The site on the archaeal ribonuclease VapC posed a problem of mixed chemistry. Its aliphatic side chains lay among charged and amide groups, across helix, strand and loop, so a binder had to cover a greasy surface without leaving the polar groups beside it buried and unpaired.

Target sequence: MLVDSFAWLEYFMGTEKGERVKEVVESNIKLYTSPIVIAEIYSKSLRTDGRAEERRDFIVKRCAIIPIDEEIAVESAKIHAEAKKSMGDFGLADAFVLASARFKNVKVLTGDPHFKDFLESIML

Starting minibinder, 67 residues: MSENKKKILAVAQEVRARFLAEGGDGPEIDFYYAFGQELLDQGVELDEKDMNEIFDEEYALFLAARQ

Predicted starting complex, target first:
């Protein structure tokens, strides 16, 4: 399971949705992350409470990192181009997350409504 | 179908039966967690492609049967 930035923020903030993420994070279920997700959490943490390095260290110890290569970049572009036909604010970062999940044949755990219509998504 | 994939399918069917018997809404995350945890508890070899294909099918069957 690839845990996206939305799910990580809910987990770190201890929200109601974050309690659902906690059950998965504290299990032995295999988790993945992306450099995109790490970057988003790091930037957000720097701009809020400064706990960026602590959160980064936790994520990389708990997750296997899916590297971004040219193949994932091209798949991300295809997903992004298609998604923008119906969701004009669908971000390229979201497309990278979906492409990474497809590469590893895993689900994306998220509460971001942009993901709701993707087969790869599991909505909080 | 491989012997390991049959074991994965059997676990998903057990989880679906459990969720139907409980009668709740059965949110997708709860079904996925129960499925993943049961695979680990039974020592079934994890194959992410087979797991996700079977999960999608069995969760769809749960939703259909729940209605």
């Amino acid at each position: 399971m690839l845990v996206d930035s939305f799910a990580w923020l809910e987990y770190f903030m201890g929200t109601e949705k974050g309690e659902r993420v906690k059950e998965v994070v504290e299990s032995n279920i295999k988790l993945y992350t992306s450099p995109i997700v790490i970057a988003e959490i790091y930037s957000k943490s720097l701009r809020t409470d400064g706990r960026a390095e602590e959160r980064r260290d936790f994520i990389v110890k708990r997750c296997a990192i899916i590297p971004i290569d040219e193949e994932i970049a091209v798949e991300s572009a295809k997903i992004h181009a298609e998604a923008k036909k119906s969701m004009g604010d669908f971000g390229l970062a979201d497309a990278f997350v979906l492409a990474s999940a497809r590469f590893k044949n895993v689900k994306v755990l998220t509460g971001d409504p942009h993901f709701k219509d993707f087969l790869e998504s599991i909505m909080l | 179908m491989s012997e390991n994939k049959k074991k994965i399918l059997a676990v998903a069917q057990e989880v679906r039966a459990r969720f139907l018997a409980e009668g709740g809404d059965g949110p997708e995350i709860d079904f996925y967690y129960a499925f993943g945890q049961e695979l680990l508890d039974q020592g079934v070899e994890l194959d992410e492609k087979d797991m996700n294909e079977i999960f999608d099918e069995e969760y769809a069957l749960f939703l259909a049967a729940r209605q």

The binder initially presented helix 2 to target residues including Val24, Ile29, Leu109 and Ile122, and helix 3 to the loop bearing target Asn105, Val106 and Lys107. All complexes described here were modelled, and the binding outcomes were predicted from them, not measured.

The first candidate combined I29V, D30E and E48K. Binder Ile29 had rested against target Leu109 and Ile122, Asp30 had paired with target Arg20 near the like charge of Glu23, and Glu48 had hydrogen-bonded to target Tyr32 and touched Val106. Modelled with the target, the variant was seemingly a weaker binder than the starting baseline. It had no dependable placement, so the effects of a smaller hydrophobe, a longer acid and a reversed charge could not be separated.

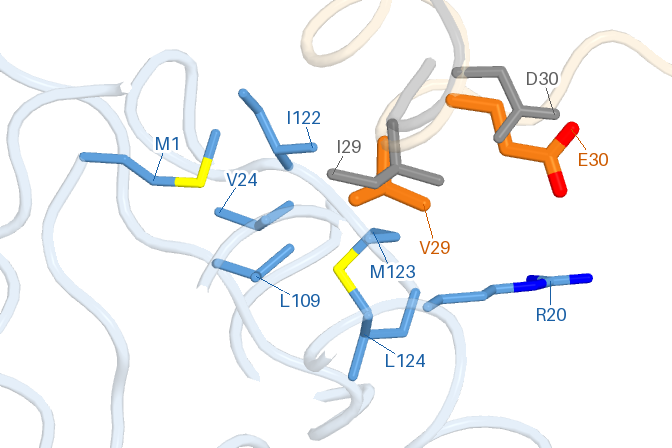
I29V and D30E near target Arg20, Leu109 and Ile122, with old side chains in gray, new ones in orange and target residues in blue. Only one of the repeated predictions is pictured each time, with dashes for its possible hydrogen bonds; some don't hold up in repeat predictions, and the text doesn't count them.

Y33A and E48Q replaced the binder ring lying against target Glu23, Val24 and Ile29, and the acid bonded to target Tyr32. Predicted binding after these substitutions was reduced. The new contacts were uncertain, but alanine presumably left bare much of the surface that tyrosine had covered, and neutralizing position 48 may also have mattered.

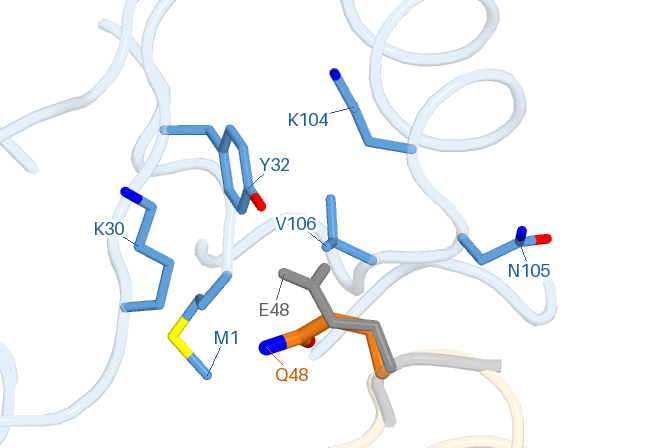
E48Q beside target Tyr32, Asn105 and Val106.

The next candidate carried E28V, Y32E and Y33I. Binder Glu28 had touched target Ile122, binder Tyr32 had met target Met1, Lys107 and Ile122, and Tyr33 had covered the patch around target Val24. Introducing all three brought a large decline in predicted binding. No clear arrangement emerged; losing both rings while putting a charge near nonpolar side chains was a plausible cause.

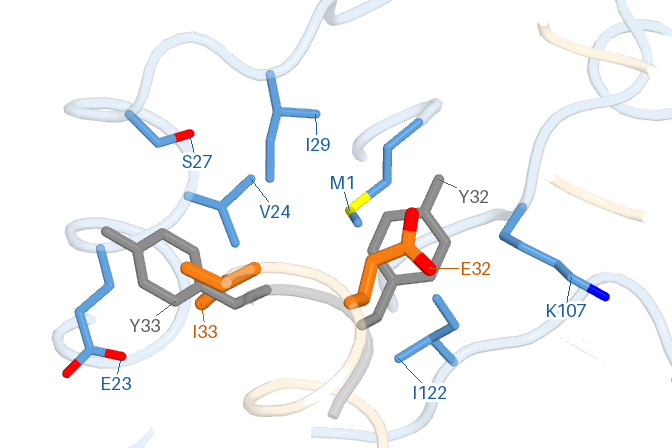
Y33I and Y32E among target Met1, Val24, Ile29, Lys107 and Ile122.

Y32M and K49N altered the binder tyrosine beside target Met1, Lys107 and Ile122, and the lysine against target Asn105. With this pair on the binder, computed binding was far down against the baseline. The complex was poorly defined. Flexible methionine may have been a poor stand-in for a flat ring, although its effect was not isolated.

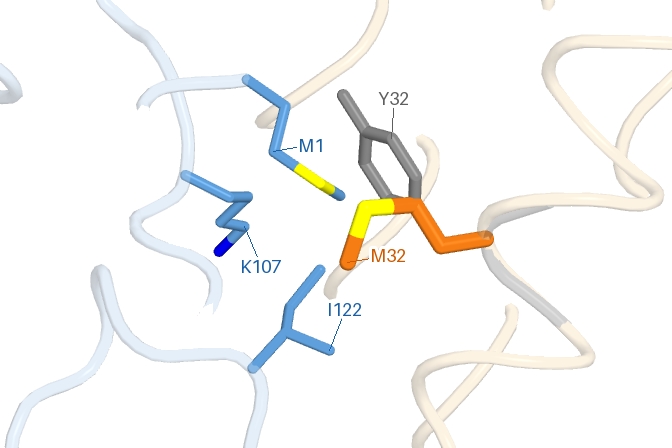
Y32M, laid onto the earlier design's pose, with target Met1, Lys107 and Ile122.

E48T alone shortened the binder side chain that had reached target Tyr32 and Val106. Once the binder acquired it, the complex was expected to be less stable. Its geometry was unsettled, but a short, branched threonine probably could not reach as much of the target as glutamate had.

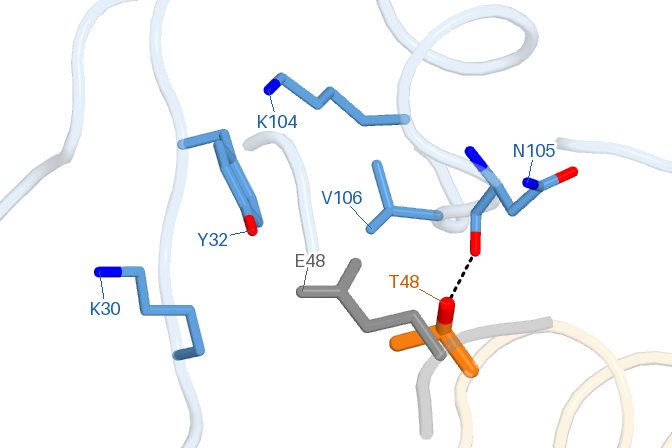
E48T near target Tyr32, Asn105 and Val106.

G36L added a side chain in binder helix 2, where glycine had only grazed target Ile29. In the modelled complex, this variant appeared a much stronger binder, and it became the baseline. Leu36 now lay against target Ile29, probably filling a gap, and leucine also favors a helix more than glycine does. Elsewhere, binder Pro27 gained contact with target Arg20 and Leu124, and the backbone of binder Glu28 hydrogen-bonded to that of target Met123. Binder Glu48 lost its hold on target Tyr32, which suggested that this bond was dispensable in the adjusted fit.

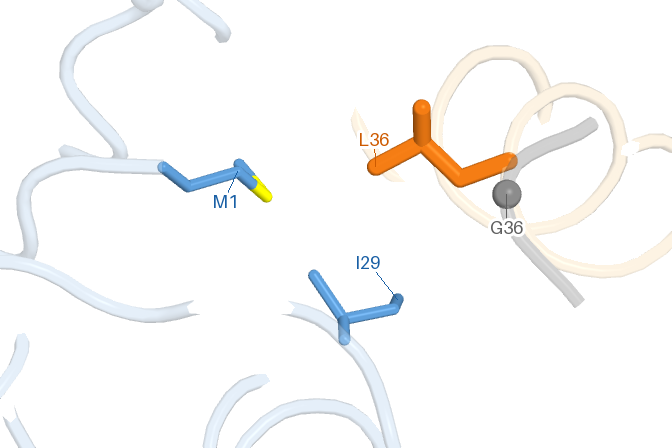
G36L beside target Met1 and Ile29.

On the Leu36 baseline, E28D trimmed a methylene from the binder residue that touched target Ile122 and Met123 and bonded to the latter's backbone. Computed binding after the substitution was sharply reduced. Asp28 kept its contact with target Ile122 but lost those with Met123, while binder Phe55 gained one with target Lys107. The missing hydrogen bonds were the likely cost in this background.

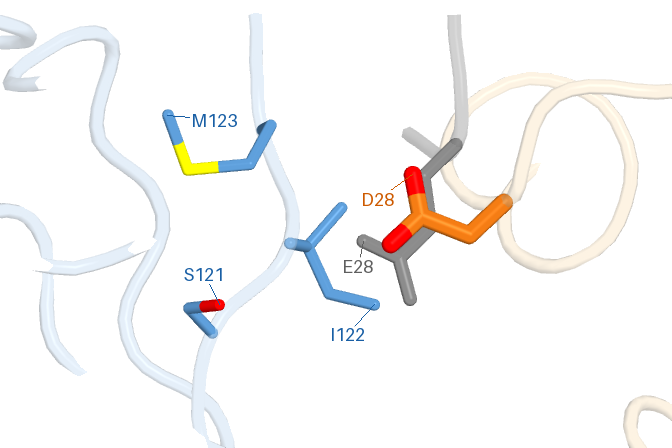
E28D alongside target Ser121, Ile122 and Met123.

E28F and D56I exchanged two binder acids for hydrophobes, one at target Met123 and the other in a salt bridge with target Lys107. Making both substitutions produced a steep decline in predicted binding. The binder could not be placed reliably. Isoleucine could not maintain the ion pair, and a bulky phenylalanine may have disturbed the backbone pairing.

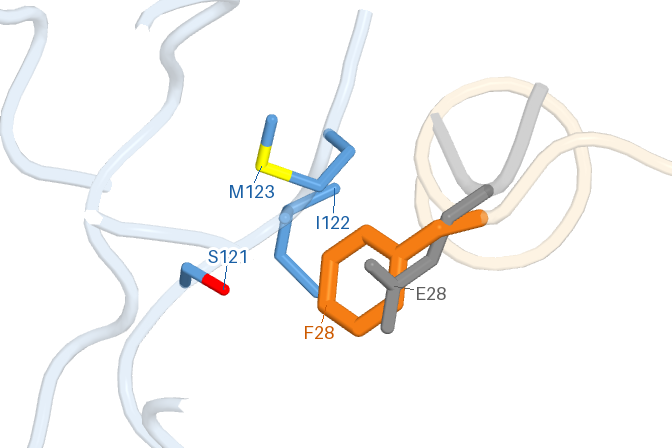
E28F, superimposed on the earlier design's pose, with target Ser121, Ile122 and Met123.

Another candidate joined E28F to Y33I and E48D, at binder positions that had contacted target Ile122 and Met123, the Val24 patch, and Asn105, respectively. These put predicted binding far below the baseline. With no trustworthy complex to inspect, disruption at both the target strand and the neighboring helix was only a reasonable guess.

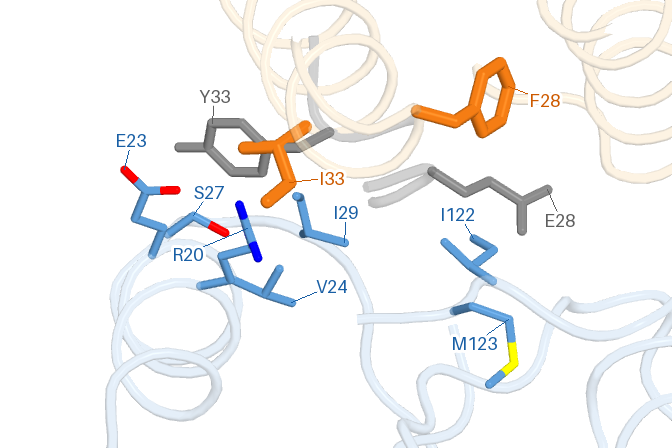
Y33I and E28F near target Glu23, Val24, Ile29, Ile122 and Met123.

E28D, L36Q and E48Y changed the binder's contacts with target Met123, Ile29 and Asn105, in that order. With all three acquired, the complex was predicted to be far less stable, and its interface remained unresolved. E28D had already been costly alone on this baseline, so the result said little about glutamine or tyrosine individually.

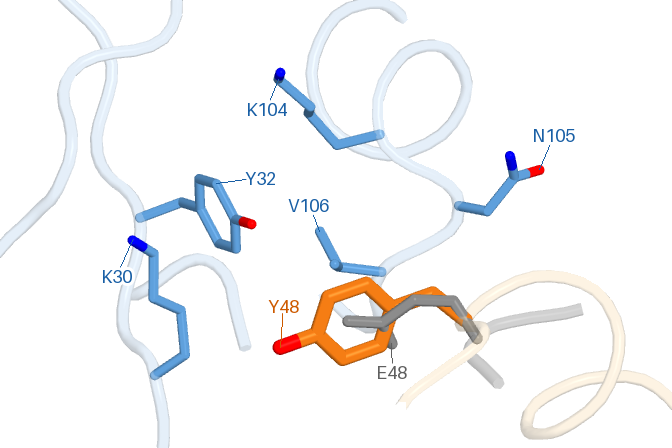
E48Y beside target Tyr32, Asn105 and Val106.

P27D replaced the loop proline just ahead of binder helix 2, which had nestled against target Arg20 and Leu124. The modelled variant seemed a much weaker binder and found no well-defined position. Although aspartate could in principle pair with arginine, proline's nonpolar ring and restricted backbone were probably worth more here.

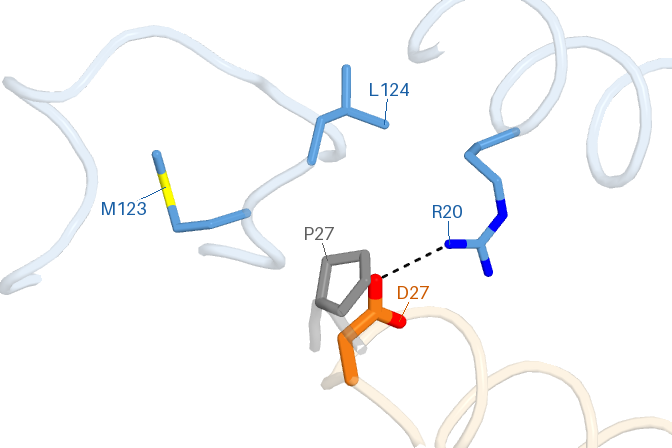
P27D with target Arg20, Met123 and Leu124.

I29V and D56H came together. Binder Ile29 by then sat among target Met1, Arg20, Val24, Leu109, Ile122 and Leu124, with a backbone hydrogen bond to Met123, while binder Asp56 paired with target Lys107. Expected binding afterward was greatly reduced. New contacts could not be assigned, but valine may have underfilled the pocket, and histidine lacked the negative charge for the salt bridge.

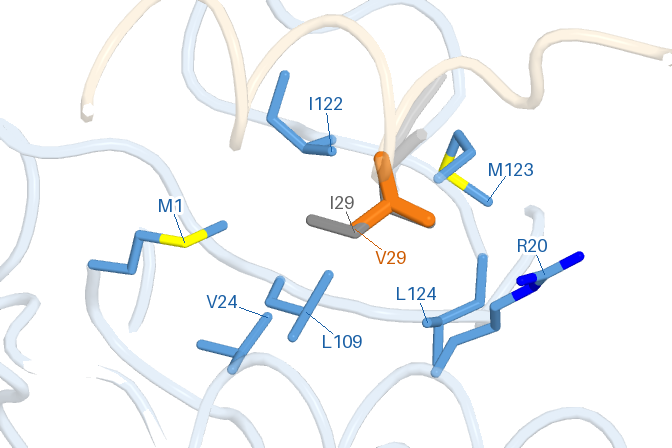
I29V amid target Met1, Val24, Leu109, Ile122 and Leu124.

E28D, E48L and N52T followed. Binder Glu28 had engaged target Met123, Glu48 had touched target Asn105, and Asn52 had hydrogen-bonded to that asparagine's backbone while leaning on target Lys107. Introducing the set gave a large drop in computed binding, without a credible bound arrangement. Threonine may have fallen short of the target backbone, though E28D alone could have accounted for the drop.

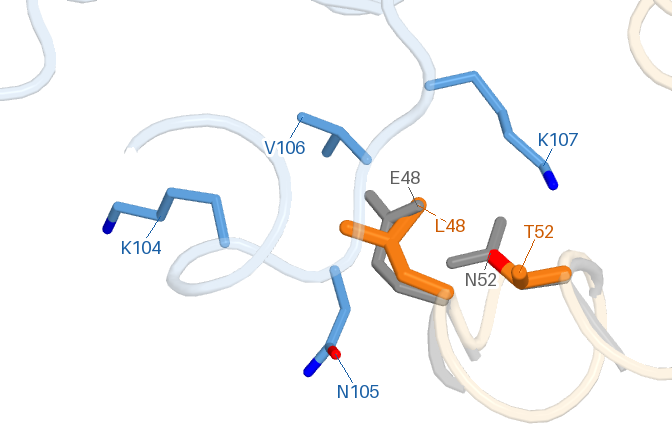
E48L and N52T, laid onto the earlier design's pose, beside target Asn105, Val106 and Lys107.

N52D and D56K changed the charges along binder helix 3, where Asn52 had bonded to the backbone of target Asn105 and Asp56 had paired with target Lys107. With these in place, predicted binding was far down relative to the baseline. The geometry was uncertain, but chemistry suggested two liabilities: an aspartate side chain cannot ordinarily donate a hydrogen bond, and the new lysine would face another positive charge.

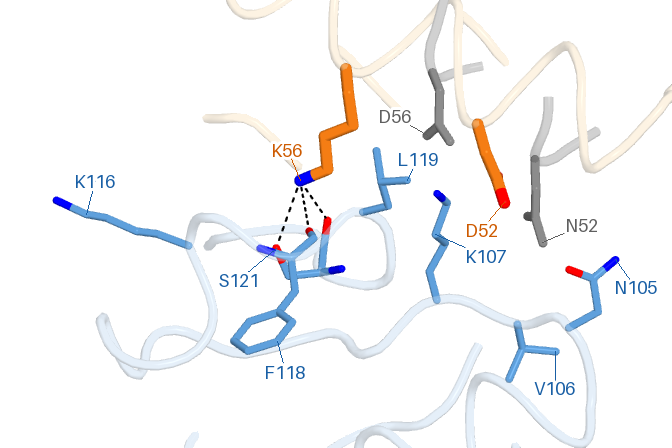
D56K and N52D near target Asn105, Lys107 and Leu119.

Y33T alone removed the binder ring spanning target Glu23, Val24 and Ile29. Given this substitution, the complex was expected to be less stable. Thr33 merely brushed target Val24, which supported the inference that this patch called for a long, broad side chain.

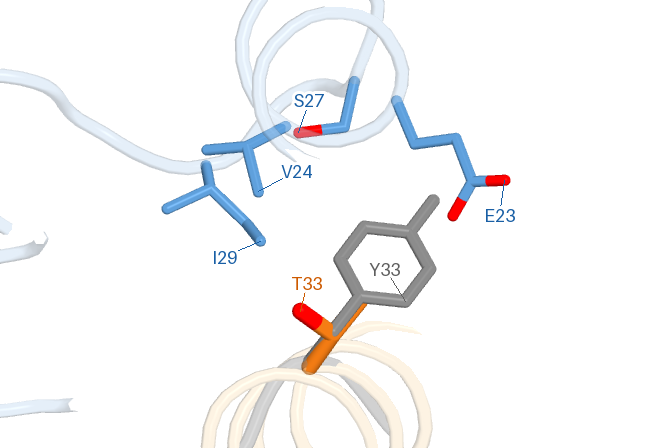
Y33T facing target Glu23, Val24, Ser27 and Ile29.

Q42R and E48Y changed a helix 2 glutamine with no persistent target contact and the helix 3 glutamate against target Asn105. Modelled in complex, the variant was seemingly a stronger binder, and both substitutions entered the baseline. Tyr48 touched target Val106 as well as Asn105, binder Gln37 gained a hydrogen bond to target Asn28, and Arg42 made no lasting contact. Wider coverage by the ring was a plausible explanation, but an indirect contribution from arginine could not be excluded.

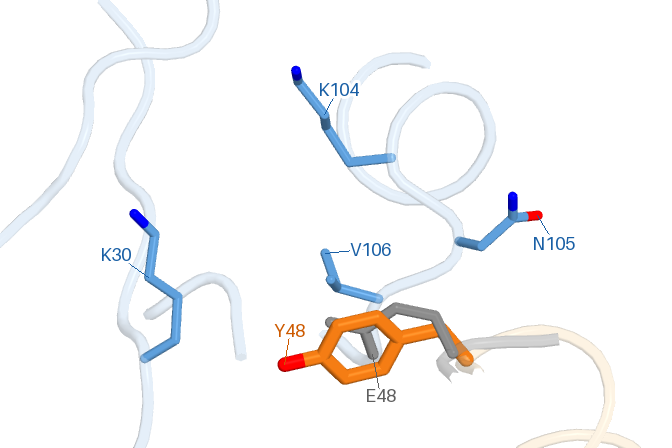
E48Y with target Lys30, Lys104, Asn105 and Val106.

On that baseline, E28D and L36Q replaced the binder glutamate at target Ile122 and Met123 and the leucine against target Met1 and Ile29. Predicted binding after the pair was severely reduced. No reliable interface emerged; the shorter acid may again have loosened the backbone pairing, with glutamine perhaps offering less nonpolar contact.

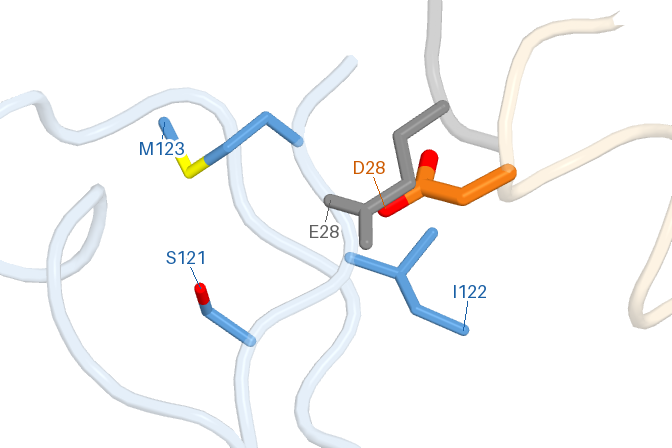
E28D near target Ser121, Ile122 and Met123.

G24R, E28D and L36Q altered those same contacts, along with a binder loop glycine that had no regular partner on the target. Introducing the three gave an improvement in predicted binding, and all were kept. Asp28 preserved the contacts and hydrogen bonds with target Met123, Gln36 lay against target Ile29, and binder Phe55 gained contact with target Lys107. Only G24R distinguished this candidate from the preceding one, so it made the difference in this background. Yet Arg24 had no steady target partner, and the contacts did not explain the rescue. Replacing glycine may have restrained the loop leading into helix 2.

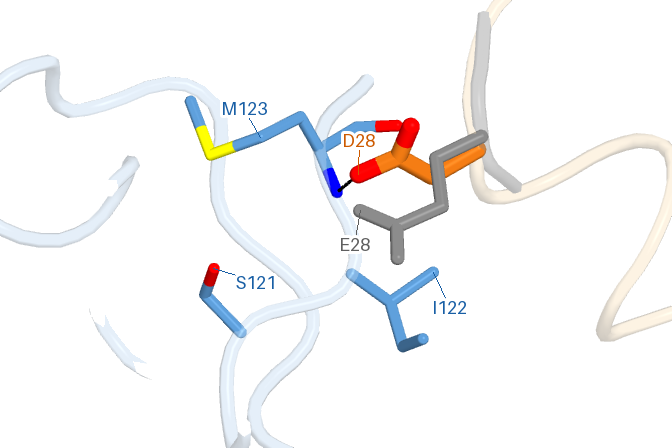
E28D beside target Ser121, Ile122 and Met123.

That candidate was the best overall. It carried G24R, E28D, G36Q, Q42R and E48Y relative to the start, had a confidently modelled interface, and was predicted to bind far better than the starting design.

Final sequence: MSENKKKILAVAQEVRARFLAEGRDGPDIDFYYAFQQELLDRGVELDYKDMNEIFDEEYALFLAARQ

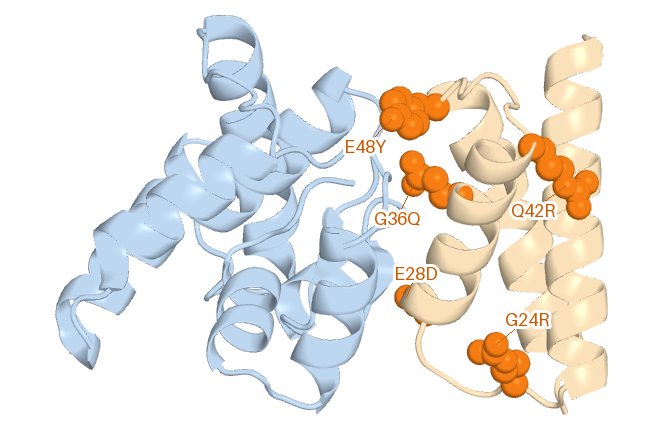
The whole final complex, with the target in pale blue, the binder in pale orange and side chains that differ from the start as orange spheres.

Taken together, the predictions favored a binder anchored at the start of helix 2, with Pro27 against target Arg20 and Leu124, Ile29 filling the pocket around target Leu109 and Ile122, and the backbones of residues 28 and 29 bonded to target Met123. Glutamate suited binder position 28, whereas aspartate succeeded only in the design that also carried Arg24. Farther along, they favored the binder's aromatic Tyr32 and Tyr33, and a side chain at 36 long enough to reach target Ile29, either leucine or, in the final combination, glutamine.

On helix 3, the favored arrangement put Tyr48 over target Asn105 and Val106, a hydrogen-bonding asparagine at 52, and an acid at 56 opposite target Lys107. Support for these choices, as for binder Ile29 and Tyr32, came from contacts and combined substitutions and was correspondingly less direct. The predictions argued most clearly against aspartate at binder position 27, glycine at 36, and a short threonine at 33 or 48, and they counseled caution with any substitution that loosened the backbone pairing with target Met123.